# Mutating a nanobody against a DUF6471 domain protein

The target is a DUF6471 domain-containing protein from Chitinibacteraceae.

Target sequence: MEEPQESVNNEKKKQRQIAEDWEQHAKRILKAELVLSGMTYQVLANKLADMGIKDSPTAIANRISRGKFSFAFFLQCMAAMEVAEIQLKENRLSGPYSALSGLR

Starting nanobody, numbered sequentially along the chain: QVQLVESGGGLVQAGGSLRLSCAASGITGILANMAWYRQDPGKQRALVARIFYRGRTDYDDSVKGRFTISRDNAKNTVHLQMNSLKPEDTAVYYCNAIRALSSPDYWGQGTQVTVSS

Predicted structure:
Amino acid sequence: MEEPQESVNNEKKKQRQIAEDWEQHAKRILKAELVLSGMTYQVLANKLADMGIKDSPTAIANRISRGKFSFAFFLQCMAAMEVAEIQLKENRLSGPYSALSGLR
Amino acid sequence: QVQLVESGGGLVQAGGSLRLSCAASGITGILANMAWYRQDPGKQRALVARIFYRGRTDYDDSVKGRFTISRDNAKNTVHLQMNSLKPEDTAVYYCNAIRALSSPDYWGQGTQVTVSS
């Protein structure tokens, strides 16, 4: 018979893993757009600064790497890169996203 | 396997124009950037122009204002419009493409451009 506390701990592990998986998806989408746009974190930081959004390249890189950035931040990055639309279904971008695993 | 096929090279008089084209086939994803390089005899290939998937471009200083790189993302083609050609533009021009930052480069076989004075 499984103890109630062990069952609660197993559910917490599952929910944390699900969240981490979605954070990785968010990270990969934003990093893919950087690669497709030819952006370094320095160039992105400069473009964001031109929009009145002041963050260091290191802070931007860390924020993107965590995958927990806000949708507002995502929109700021899209505007800085002049990206008008993205495709969320991986079947249109599947090869490049899987090949971007080395981008840190 | 990705293949790059260049076309549009040839002989032209100084001040003239050429349009180089490169078609990529065998693609299983997005080409993150495409580029044109030139090679002089006995020298390493040198970047002439590069274009990223989202349209950002880089040019060698010697060709700025004379050459224009463009790409068609749906067809995986890249073009180099070469205007105001000079004899020093004479070289073999190579198409280059990269699927992702960690992928190896793909290269075409090259096309000769000869500019007579």

Nothing here comes from an experiment: all structures and effects on binding are computed predictions.

## A100L

In simulations of the complex, the A100L mutant binds more favorably than the starting sequence. In CDR3, the binder's alanine only grazes target A99 and L100. Leucine reaches target A32, V35, L36 and L100, and its backbone hydrogen-bonds to that of target S101. The gain probably comes from covering a hydrophobic helix surface with a larger nonpolar side chain. This mutant becomes the parent sequence, on which further mutations are made.

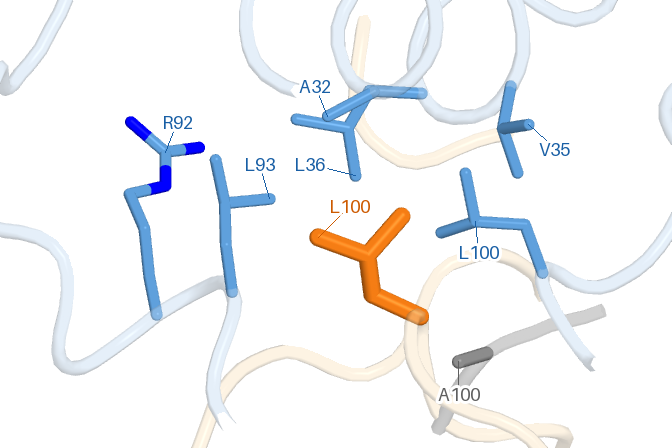
A100L near target A32, V35 and L36, with the old binder overlaid on the new pose, the old side chain gray, the new one orange and target residues blue. Dashes in these pictures mark polar contacts in a single prediction; the text counts only contacts that most of the models share.

## R56N and D58E

Together, R56N and D58E presumably make the nanobody a better binder than the parent sequence. In CDR2, R56 lies against target G38 and hydrogen-bonds to its backbone, whereas the shorter asparagine bonds to the backbone of target S37. Binder position 58 has no lasting contact with either side chain. That points toward position 56, but the effects cannot be separated. Both mutations are carried forward.

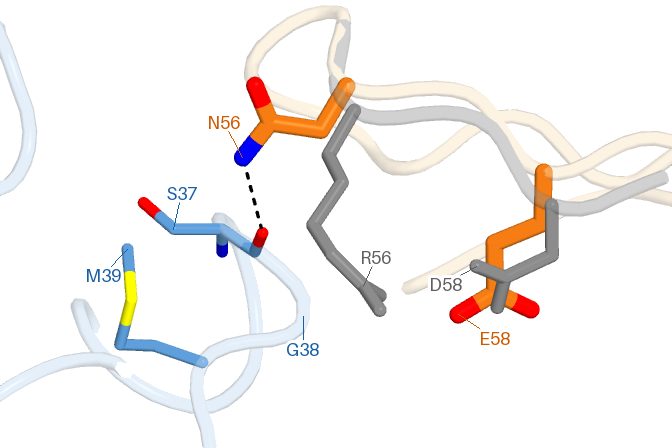
R56N and D58E, with target S37, G38 and M39.

## F52H and L100I

Against the parent sequence, F52H with L100I likely loses heavily on binding. Binder F52, in CDR2, rests on target S37 and G38, while binder L100 covers target A32, V35, L36 and R92. The mutant has no reliable docking arrangement. Histidine is smaller and more polar than phenylalanine, and isoleucine branches closer to the backbone than leucine, so either could spoil the fit.

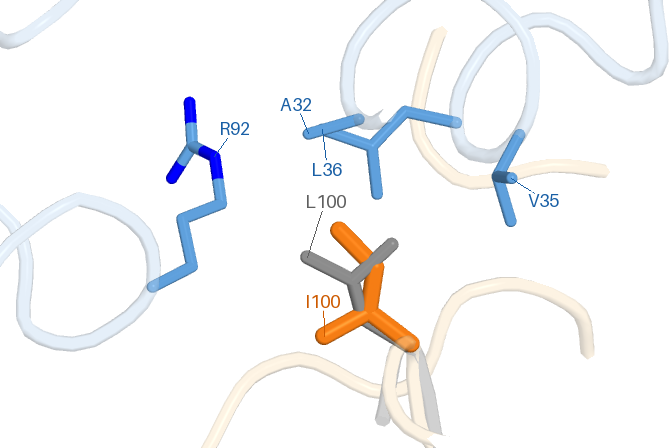
L100I overlaid on the parent's pose, with target A32, V35, L36 and R92.

## R54H and N56H

The predicted effect of R54H with N56H is a large reduction in binding. In the parent's CDR2, R54 forms a salt bridge with target E33, pairs backbones with target L36 and lies against L36, S37 and V83. Binder N56 bonds to target S37. The mutant cannot be placed with confidence. Histidine lacks arginine's reach and is mostly uncharged, a plausible cause, although position 56 may contribute.

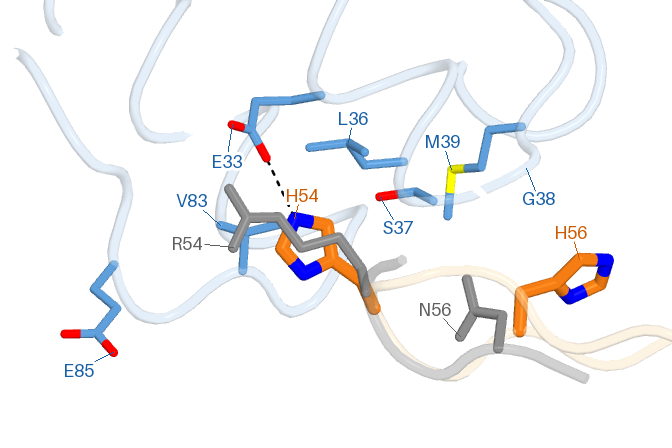
R54H and N56H, with target E33, L36, S37, G38 and V83.

## N56R and L100A

In simulations, the mutant carrying N56R and L100A binds far less favorably than the parent sequence. The binder shifts, and its restored R56 bonds to the backbones of target S37 and G38 and touches M39. Binder I30 and L101 pick up target P96 and L103, respectively. Binder A100, however, reaches only target L100. Giving up the hydrophobic patch may outweigh the new contacts, though this pair cannot establish that.

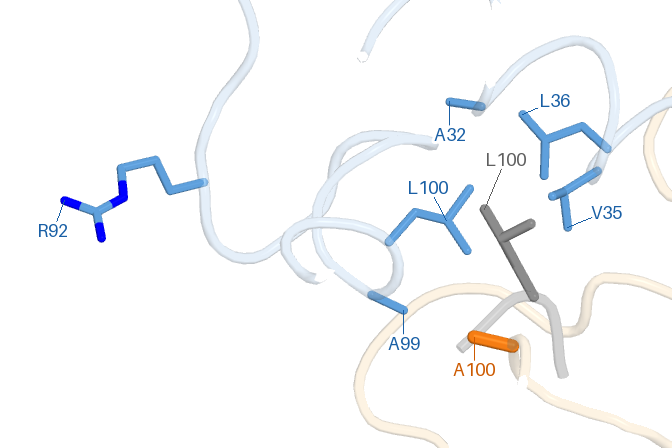
L100A, with target A32, V35, L36 and L100.

## R54M

R54M presumably leaves the binder far inferior to the parent sequence, and no dependable pose emerges. Methionine is long and flexible, and it removes a positive charge close to target R92, but it cannot form the salt bridge with target E33. As with histidine, the result suggests that arginine's charged tip matters here.

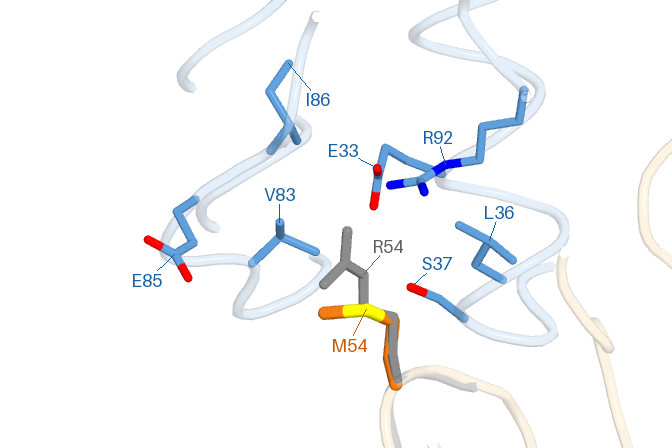
R54M overlaid on the parent's pose, with target E33, L36, V83 and R92.

## I30R

Against the parent sequence, I30R likely wins on binding. In CDR1, the binder's isoleucine touches target R92. Arginine instead lies along target L36, Q87 and E90, making a salt bridge and a backbone hydrogen bond with E90. Its long stem and charged tip seem to suit this mixed surface.

The pose also moves: binder R54 now bonds to the backbone of target E85, binder R99 bonds through backbone to target S98, and binder L100 meets target Y97. The benefit may therefore be spread across the loops. I30R joins the parent sequence.

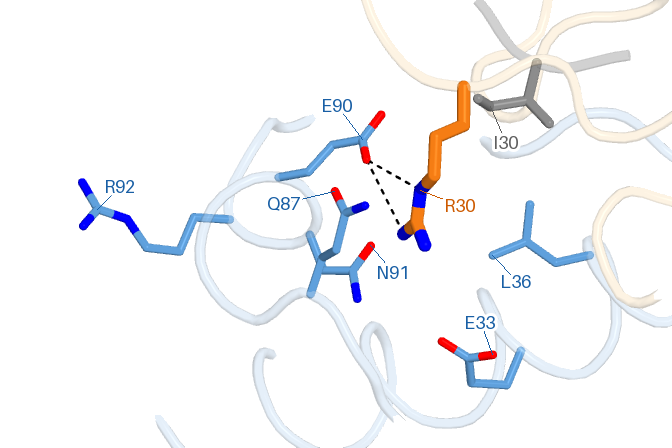
I30R, with target L36, Q87, E90 and R92.

## N56S and R99T

The computed effect of N56S with R99T is a reduction in binding. Binder S56 keeps the hydrogen bond to target S37, and T99, in CDR3, keeps the backbone bond to target S98. These unchanged contacts do not explain the loss, and the parent sequence stands.

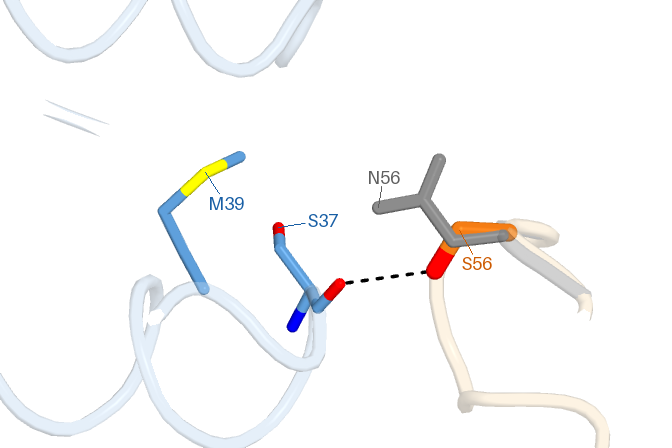
N56S, with target S37 and M39.

## R30Y

In simulations, the R30Y mutant binds much less favorably than the parent sequence. Tyrosine still touches target L36 but loses Q87 and E90. The binder moves, giving up the contacts with target E85, S98 and Y97 that arrived with I30R. Neither tyrosine nor isoleucine can form a salt bridge, so pairing with target E90 may be what holds the more favorable pose.

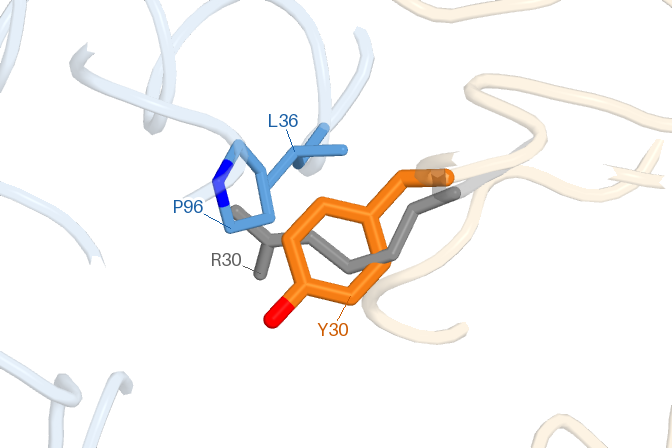
R30Y, with the old binder overlaid on the new pose beside target L36 and P96.

## L100A

L100A alone presumably makes the binder much weaker than the parent sequence. Leucine covers target A32, V35, L36 and Y97 and pairs backbones with S98; alanine merely brushes V35. As the pose shifts, binder R30 loses its packing on target E90, binder R99 its bond to target S98, and binder L101 its contact with target Y97. One hydrophobic side chain appears to steady the contacts around it.

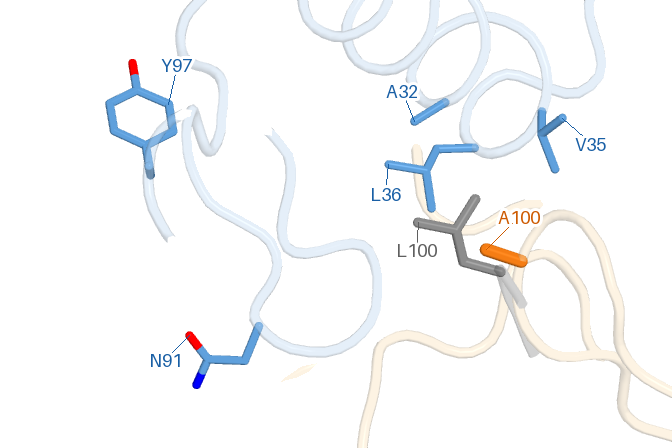
L100A, with target A32, V35, L36 and Y97.

## F52R and S102I

Against the parent sequence, F52R with S102I likely loses by a wide margin on binding. Binder F52 now sits against target S37, G38 and L103, while S102, in CDR3, rests on target P96 and pairs backbones with it. The mutant has no trustworthy pose. Either a charge in place of the ring or extra bulk beside the proline could be responsible.

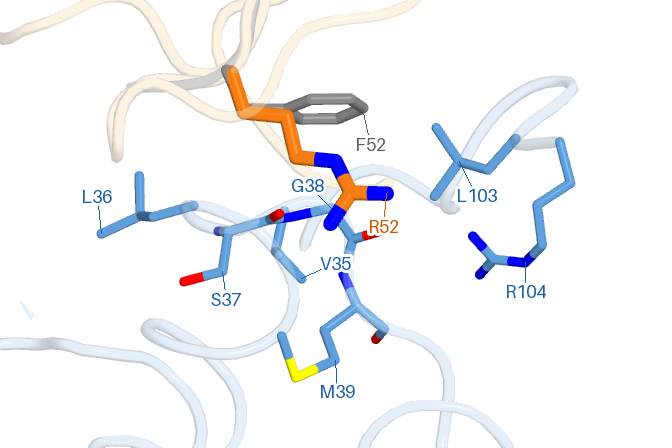
F52R overlaid on the parent's pose, with target S37, G38 and L103.

## L100K

The predicted effect of L100K on binding is a steep reduction. Lysine leaves the hydrophobic patch and only skims target N91. In the shifted pose, binder L101 reaches target V35, but binder R30 stops packing against target L36 and E90, and binder R99 loses target S98. Length alone seems insufficient, probably because burying a charge here is costly.

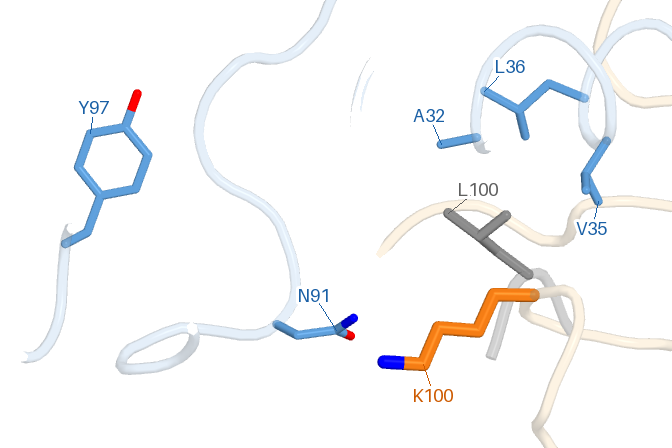
L100K, with target A32, V35, L36, N91 and Y97.

## N56D

In simulations, the N56D mutant binds far less favorably than the parent sequence and yields no convincing pose. Binder N56 hydrogen-bonds to the backbone of target S37. Aspartate is nearly the same shape, but is negative and cannot donate a side-chain hydrogen bond, so it may be repelled by a backbone carbonyl.

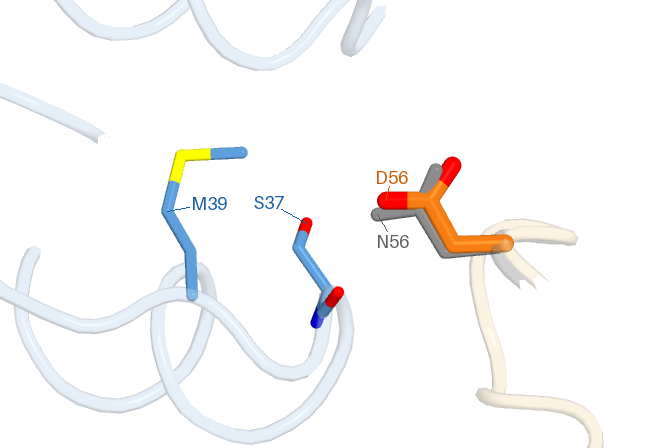
N56D overlaid on the parent's pose, with target S37 and M39.

## F52L

F52L presumably makes binding far poorer than with the parent sequence, and the mutant's placement is uncertain. Leucine keeps the hydrophobicity but loses the flat ring lying against target S37, G38 and L103. Glycine leaves its backbone exposed, and a broad aromatic face may cover it better than a branched chain.

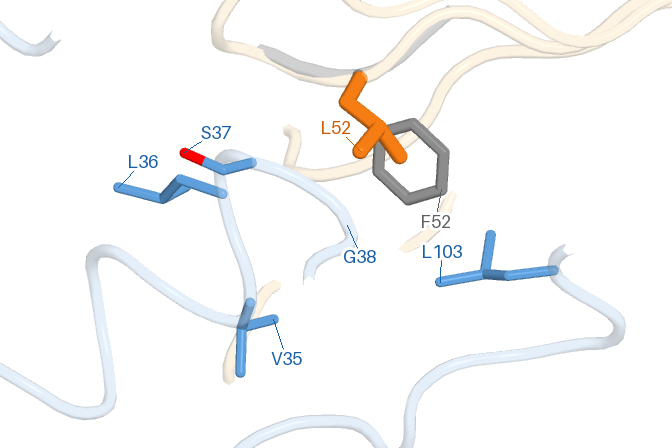
F52L overlaid on the parent's pose, with target S37, G38 and L103.

## F52W

Against the parent sequence, F52W likely ties on binding. Tryptophan retains target S37, G38 and L103 and extends to target L36 and S101. This fits a preference for a large hydrophobic ring, although the extra contacts bring no clear gain. The parent keeps F52.

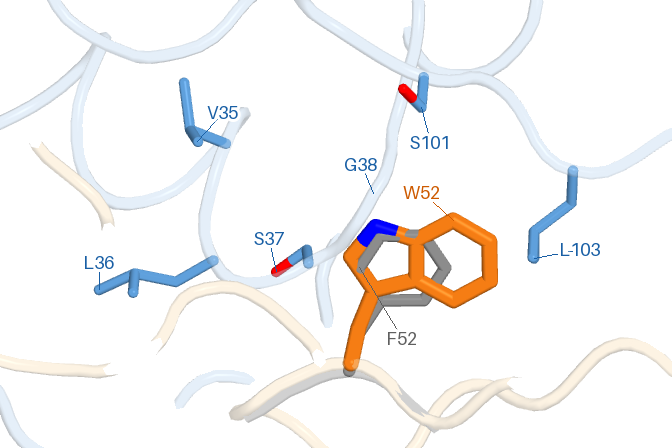
F52W, with target L36, S37, G38, S101 and L103.

## S103V

The modelled effect of S103V is a reduction in binding. Neither side chain at this CDR3 position touches the target consistently, yet binder R30 loses its packing against target E90. Valine might alter the loop's shape, but the local contacts offer no explanation.

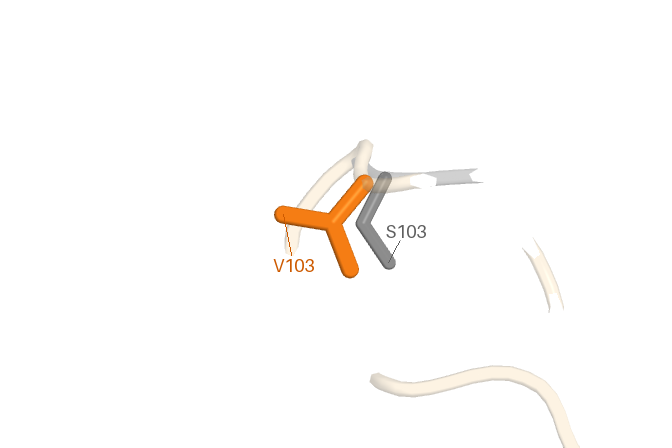
S103V, with no target residue near enough to be drawn.

## A32Y

In simulations, the A32Y mutant binds much less favorably than the parent sequence. The binder's A32, in CDR1, lightly touches target V35 and L36, and with tyrosine no reliable pose is found. A light contact need not mean spare room: the ring probably crowds the target helix or the binder's own loops.

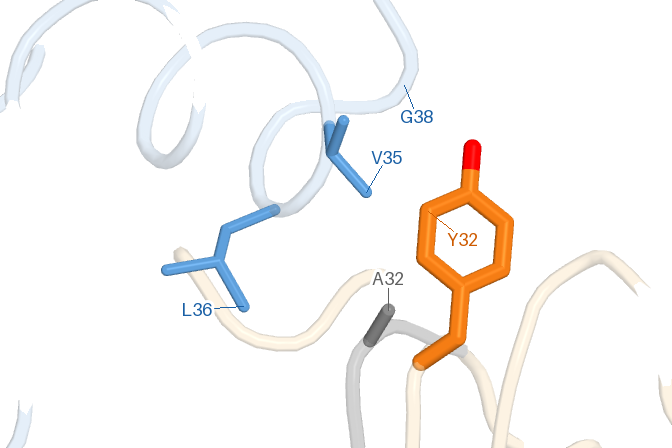
A32Y, with target V35, L36 and G38.

## I98V and S102I

I98V with S102I presumably leaves the binder far behind the parent sequence. In CDR3, valine loses the faint contact of I98 with target S98. The pose shifts, and binder I102 gives up the packing and backbone bond with target P96, only grazing target A99 and G102. Both mutants containing S102I fare badly in the predictions, but neither isolates it.

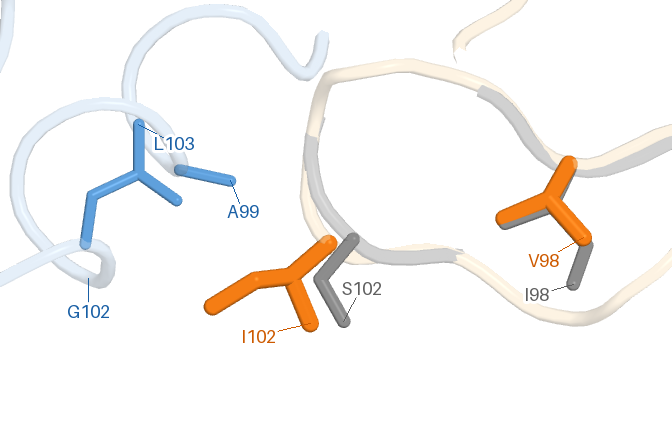
I98V and S102I, with the old binder overlaid on the new pose beside target A99, G102 and L103.

## The final design

The best design carries I30R, R56N, D58E and A100L. It is predicted to bind far better than the starting nanobody, with moderate confidence in the interface.

Final sequence: QVQLVESGGGLVQAGGSLRLSCAASGITGRLANMAWYRQDPGKQRALVARIFYRGNTEYDDSVKGRFTISRDNAKNTVHLQMNSLKPEDTAVYYCNAIRLLSSPDYWGQGTQVTVSS

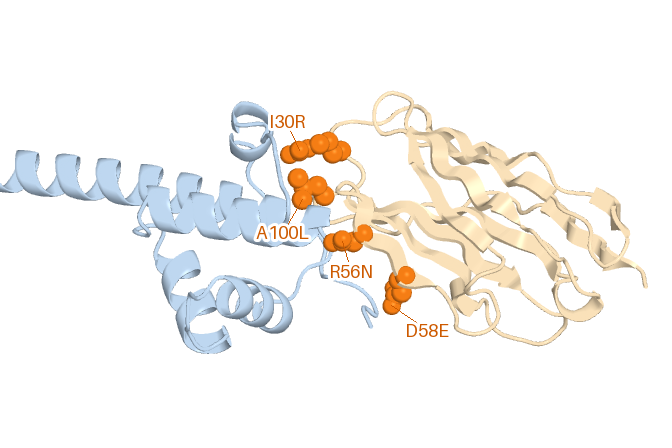
The whole final complex, with the target pale blue, the binder pale orange and the mutated side chains as orange spheres.

## What this target wants from a binder

The predictions favor hydrophobic packing around target L36, flanked by salt bridges. On the binder, that means leucine at 100 against target A32, V35, L36 and Y97, arginine at 30 for target E90, and arginine at 54 for target E33. Binder position 52 suits phenylalanine or tryptophan over target S37 and G38, and 56 suits asparagine bonding to the S37 backbone. Binder Y53, R99, L101 and S102 supply further packing or backbone bonds, though none is tested alone.

In the binder, the predictions argue against shrinking or charging position 100, replacing arginine at 30 or 54 with an uncharged residue, removing the ring at 52, or placing an acid at 56. They also disfavor a bulky ring at 32 and valine at 103, even though those positions make little or no contact with the target.